# Designing a minibinder against an Immunity 22 family protein

The target is an Immunity 22 family protein from a Planctomycetales bacterium, possibly just one domain of it. Its binding site consists of loops rich in aspartate and glutamate, interspersed with hydrophobic side chains.

Target sequence: MLINDAHIWVAHFESEDALEQYMEETYDEDNDDAPISQFAADQGQAFYDHDLVYAQFHDSPTARALVEGWGFPEESVATVVQAIVELNAPNANVCFVADKDEFDQPCSIKGNGYELWYVGQFDGCSM

The starting binder is helical and 63 residues long: LEEEIAEHIRKGYIRPLDLRRFIKFVRDKLPPGMSPEERERIVRQAVREKLERRRIIVEALRQ

Predicted structure:
């Protein structure tokens, strides 16, 4: 397992292509402080280890569909689903999962054509 | 460790630029008051763990 304790965000993107562009990585050879992706930039960081960060697009999912399949135990899934409801993010169609150590101050972001809601940190991921 | 890094690059397990950014990432998170010896120990351990992850992932994909 590569990830055990994880940060979770849910998000709305207009399409899978929009998510792919958001996550596209560029490594500036001359500037180690340039963010590798728009996701990195939004989270206030230049870098994360993409082996420990995952995003999945869903077509019209339930809140539960967003979080199942990451290997979390049932009690954690239920907690995440409840947290999604409390965030009032009913149109969310993307789930981000990242190892706990990859982000210092994970945060919610509203951008042009997308929004991310930080849900919290949960253990028991089996990615 | 330096020999292991060179081997990983040769085998295509990791790109030099990815590793450089990873090392900077680890270093930038360390407290400024930490001794140079402790900083180097932590960075070297993080690199060993990263190399092992990269080897495992790439070998799995090649199967």

Binder helix 2 lies along target Y27, F47 and the acidic stretch between D28 and D33. Helix 3 faces target L2, D49, D51 and L52. Every structure and binding effect here comes from computation, with nothing measured. All changes are to the binder, and each variant is built on and compared with the running best.

## The basic side chains

The first change is R53→K, at a helix 3 arginine that rests against target L2 and L52 and forms a salt bridge with D49. It is expected to enhance affinity and becomes the running best. The lysine keeps L52 but pairs with target D99, while binder R21 finds new backbone hydrogen bonds at target D28 and N31. The benefit may come partly from this wider rearrangement.

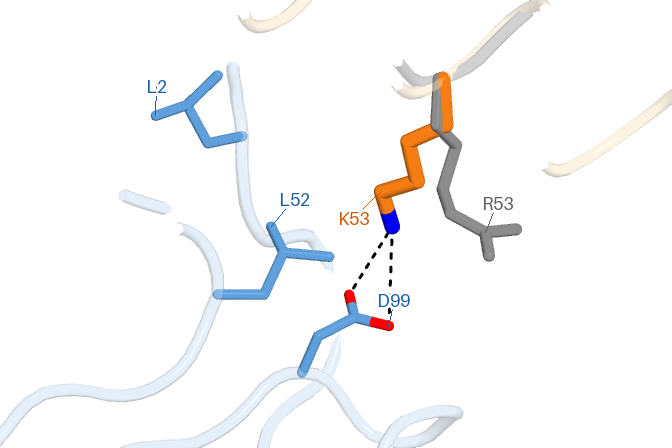
R53→K near target L2, L52 and D99, with the old binder laid onto the new pose and the old side chain gray, the new one orange and target residues blue. Only one of the repeated predictions is pictured each time, with dashes for its possible hydrogen bonds; the description keeps to bonds found in a majority of the models.

K29→R/K50→L alters a helix 2 lysine touching target D104 and a helix 3 lysine paired with target D49 and E102. By the model, this variant is far less likely to bind. No reliable pose emerges. Removing a positive charge beside acidic residues is a plausible cause, though the arginine could contribute.

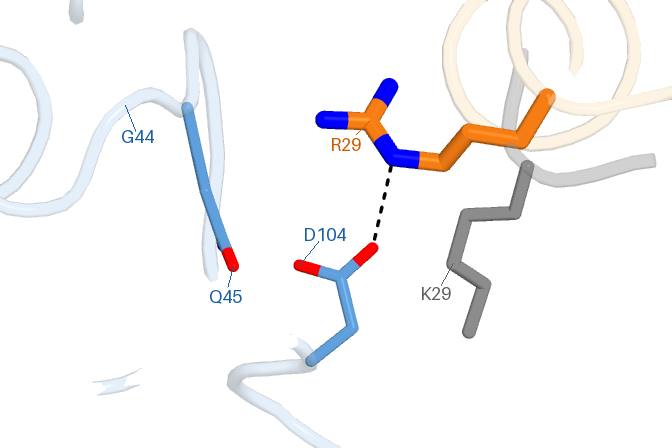
K29→R, with target G44, Q45 and D104.

## Helix 2 and the target's aromatic residues

In D18→V/L61→N, the original aspartate lies against target F47, and the leucine on helix 3 only grazes target D51. The pair is predicted to be harmless but no improvement, so it is not kept. V18 leans on target Y27 and N61 makes no lasting contact, suggesting that neither old side chain is essential.

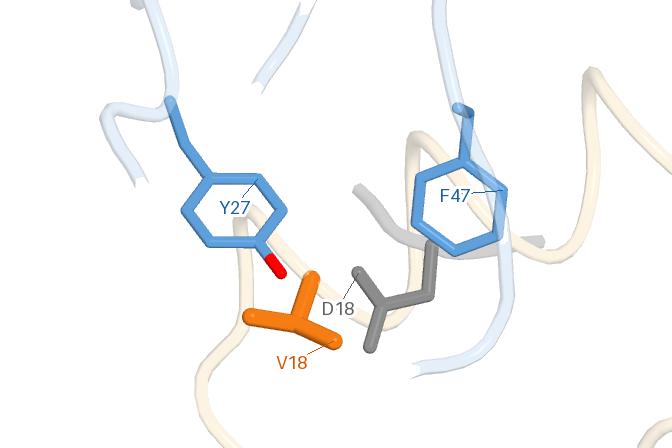
D18→V, with target Y27 and F47.

Next comes R21→Y/K53→R. Binder R21 touches target F47, pairs with D32 and hydrogen-bonds to the loop backbone, while K53 contacts target L52 and D99. The modelled interaction gets stronger, and both changes are carried forward.

Y21 nestles among target Y27, D32, I36 and F47 and hydrogen-bonds to the backbone of D28, N31 and A34. R53 recovers its original partners. Tyrosine plausibly suits this pocket by offering a ring to the hydrophobic walls and a hydroxyl to the backbone. It is the likelier source of the gain, since lysine previously beat arginine at 53, but it is not tested alone.

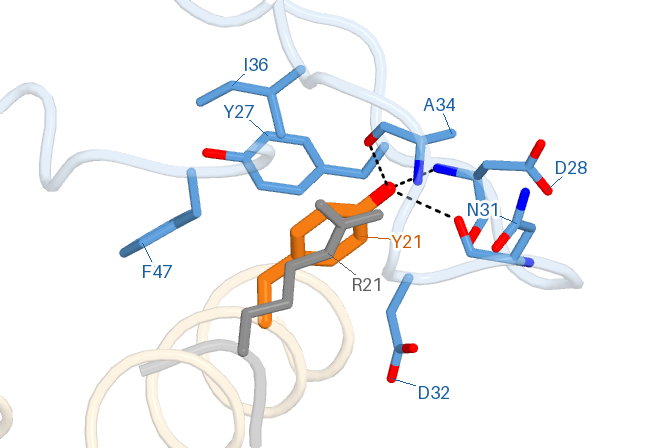
R21→Y, with target Y27, D28, N31, D32, A34, I36 and F47.

L17→F/F22→M replaces a leucine lying on target Y27 and E29 and a phenylalanine lying on target F47. The result is expected to be a much weaker binder. Both new residues keep those partners, but binder R20 loses its hold on target E29 and D32. Altered side-chain shapes may be shifting the helix against the loop.

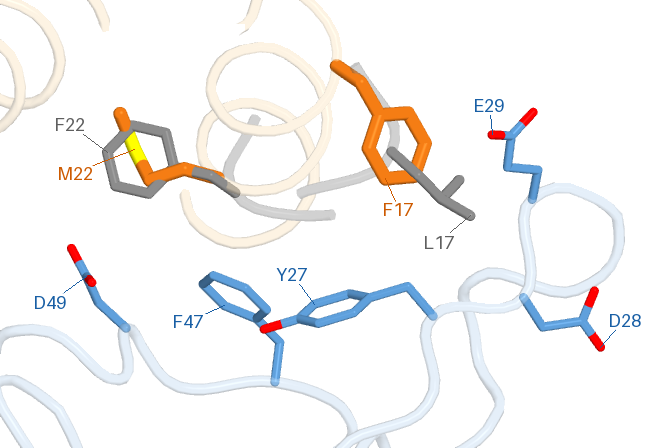
L17→F/F22→M, with target Y27, D28, E29, F47 and D49.

## Around target D49 and F47

Binder K50 and R53 both form salt bridges with target D49, and R53 also covers L2 and L52. Changing them together, K50→L/R53→M, is expected to reduce affinity sharply. The model cannot place this binder with confidence, possibly because D49 loses its positive partners.

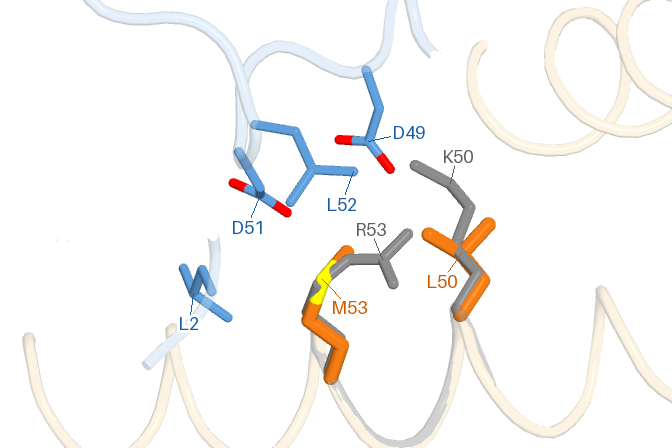
K50→L/R53→M, with the variant laid onto the earlier design's pose beside target L2, D49, D51 and L52.

Y21→F/F25→E changes the pocket tyrosine and a helix 2 phenylalanine that touches target F47 and E102. This is predicted to be very harmful. F21 loses the backbone hydrogen bonds and the contact with target I36, while E25 retains only F47. The missing hydroxyl and the extra negative charge near an acidic surface could each be responsible.

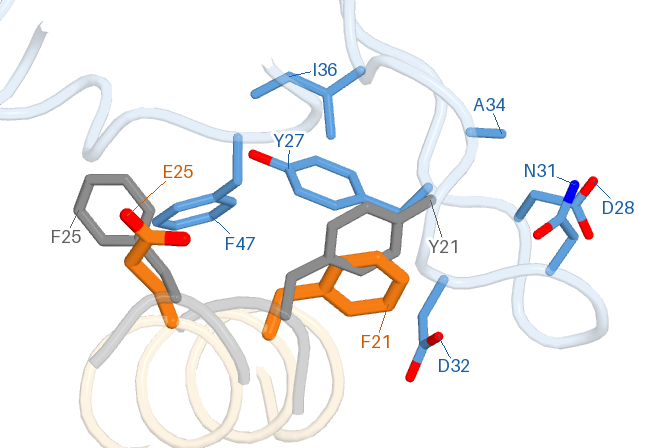
Y21→F/F25→E, with target Y27, D28, N31, D32, A34, I36 and F47.

K50→Y changes only the lysine that pairs with target D49. The modelled interaction gets much weaker. Tyrosine still touches D49 but cannot form a salt bridge, and binder D18 slips off target Y27. This is the most direct evidence that position 50 needs a positive charge.

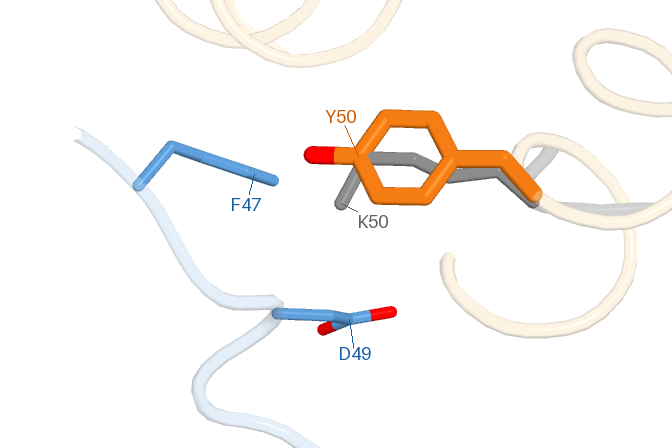
K50→Y, with target F47 and D49.

## The edges of the site

H8→F/D18→N combines a helix 1 position that has no stable target contact with the aspartate now resting on target Y27. This variant is expected to be a stronger binder and becomes the running best. N18 hydrogen-bonds to Y27 and packs against both Y27 and F47, while F8 stays out of the interface. A neutral amide plausibly suits this acidic surface better than a carboxylate, although an indirect effect of F8 cannot be excluded.

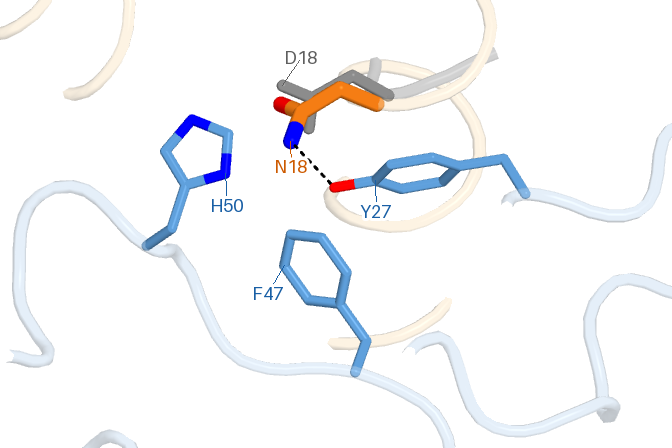
D18→N, with target Y27, F47 and H50.

On helix 3, R54→Y replaces an arginine that lies against target D51 and forms a salt bridge with it. The change is predicted to be harmful. Y54 has no persistent target contact, and a new contact between binder I56 and target L2 apparently cannot make up for the lost ion pair.

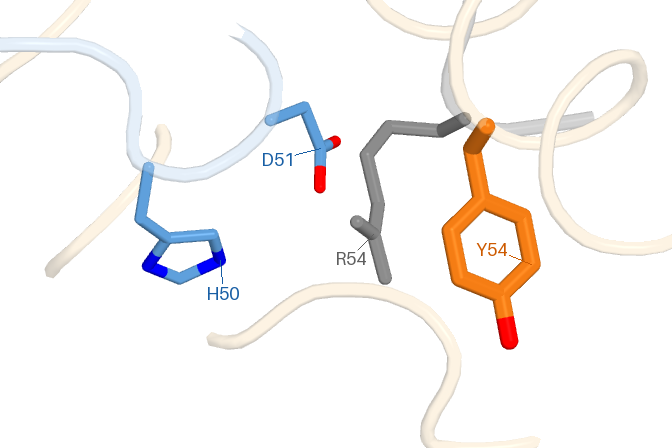
R54→Y, with target H50 and D51.

L17→E/R20→Y involves the leucine on target Y27 and E29, and the arginine that bonds to the E29 backbone and pairs with D32. The model makes binding much less likely. E17 touches only Y27, Y20 offers D32 a hydrogen bond in place of the salt bridge, and binder Y21 loses its bond to target A34. Charge repulsion from the acidic loop is a reasonable explanation.

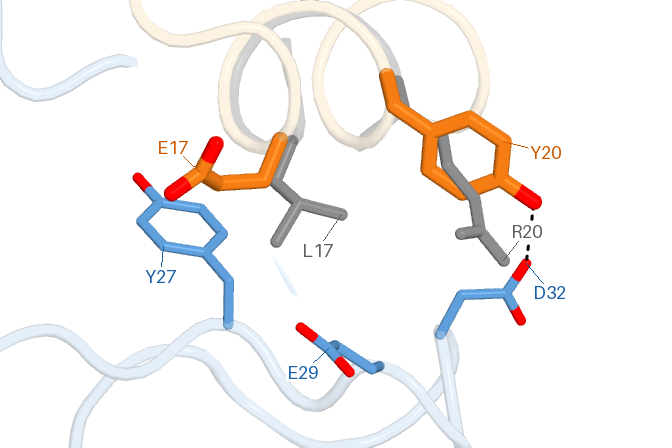
L17→E/R20→Y, with target Y27, E29 and D32.

## Packing along both helices

L17→M/F22→I again changes the binder residues that cover target Y27, E29 and F47. A large drop in affinity is expected. There is no dependable pose to explain it, but both replacements are hydrophobic, so shape probably matters at one or both positions.

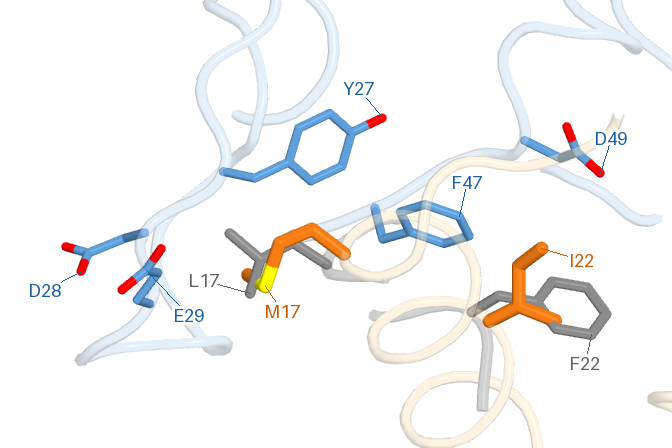
L17→M/F22→I, with target Y27, D28, E29, F47 and D49.

N18→A/Y21→S shrinks the asparagine bonded to target Y27 and the tyrosine filling the pocket. This variant is expected to be a far weaker binder. Both small residues still touch Y27, and S21 touches F47, but their hydrogen bonds to the target are gone. Serine's hydroxyl presumably cannot reach as deep as tyrosine's.

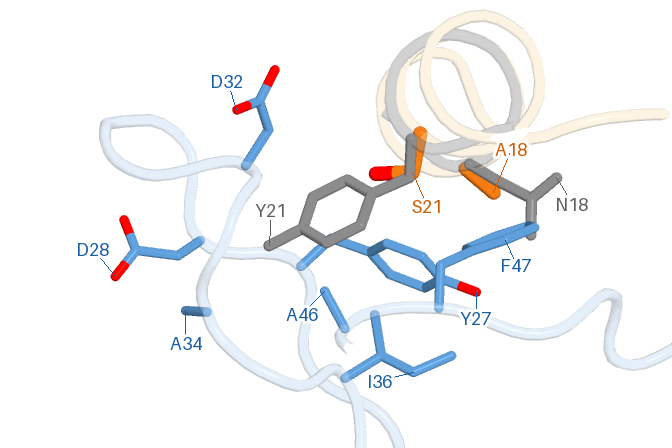
N18→A/Y21→S, with target Y27, D28, D32, A34, I36, A46 and F47.

R53→Y/R54→N removes the arginines paired with target D49 and D51, the first of which also touches L2 and L52. The modelled interaction weakens greatly. Y53 rests on L2 and D51, and N54 hardly reaches D51. Binder K50 picks up a salt bridge with D51, but this seems insufficient to replace the lost charges.

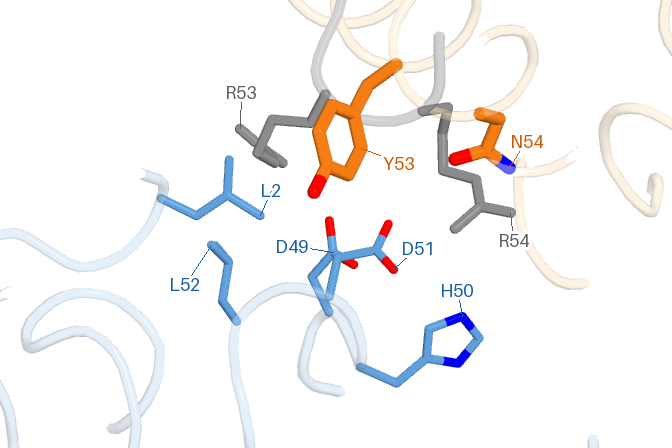
R53→Y/R54→N, with target L2, D49, H50, D51 and L52.

F22→W/K50→M changes the ring against target F47 and the lysine paired with target D49. It is predicted to be strongly harmful. W22 extends to D49 while keeping F47, M50 only brushes D49, and binder N18 loses F47. Losing the lysine may be enough to explain this, as K50→Y suggests, so tryptophan's own effect is unclear.

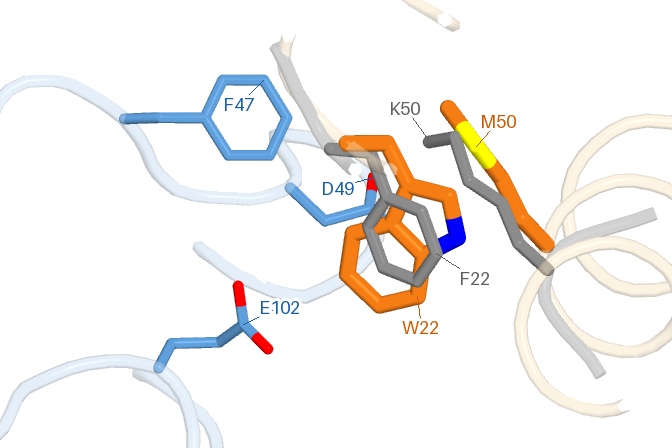
F22→W/K50→M, with target F47, D49 and E102.

L17→T/Y21→L replaces the leucine on target Y27 and E29 along with the pocket tyrosine. The pair is expected to reduce affinity. T17 keeps both partners and adds a hydrogen bond to E29, but binder R20 loses its bond to that residue's backbone. L21 touches target Y27, D32 and F47, yet misses I36 and the backbone hydrogen bonds, which probably accounts for part of the loss.

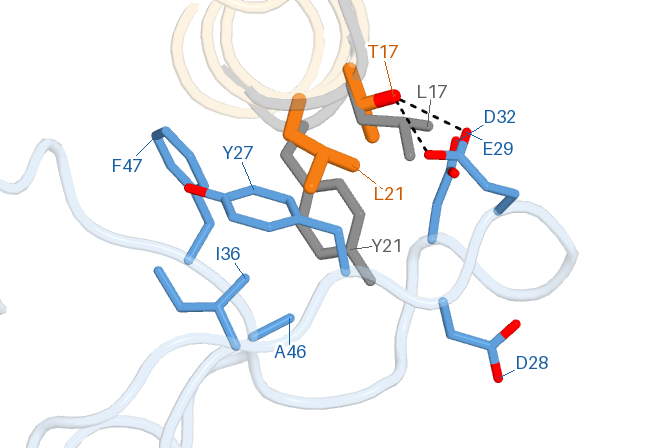
L17→T/Y21→L, with target Y27, D28, E29, D32, I36, A46 and F47.

## The complete interface

The best design overall carries H8→F/D18→N/R21→Y, with position 53 back at arginine. It has a confidently modelled interface and is expected to be a much stronger binder than the start.

Final sequence: LEEEIAEFIRKGYIRPLNLRYFIKFVRDKLPPGMSPEERERIVRQAVREKLERRRIIVEALRQ

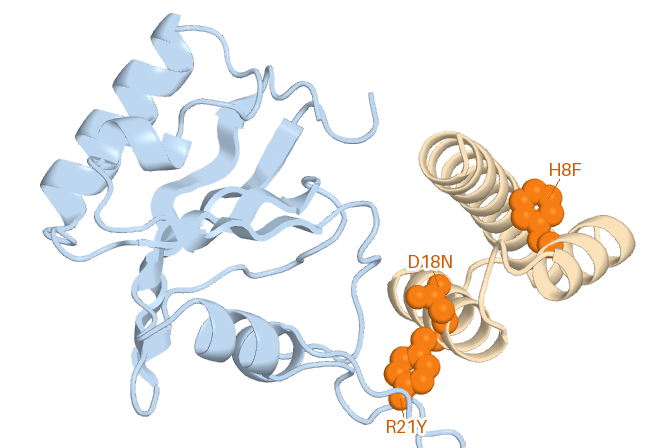
The final complex, with the target pale blue, the binder pale orange and side chains that differ from the start shown as orange spheres.

On helix 2, the predictions favor tyrosine at 21, reaching between target Y27, I36 and F47 to the loop backbone. They also favor the neutral, hydrogen-bonding N18 beside it and hydrophobic packing from L17, F22 and F25. These preferences all come from paired changes, so individual contributions remain uncertain.

Around that core, the predictions favor positive charge: binder K50 and R53 facing target D49, R54 facing D51, and R20 facing D32. The single changes support this best at 50 and 54, and lysine also serves at 53. Binder K24 and K29 add salt bridges to target D33 and D104, while I57 rests on target L2 and D51. By the model, the things to avoid are neutralizing the helix 3 charges, adding acidic residues to the binding face, reshaping 17 and 22 together, and giving up the reach or hydroxyl of Y21.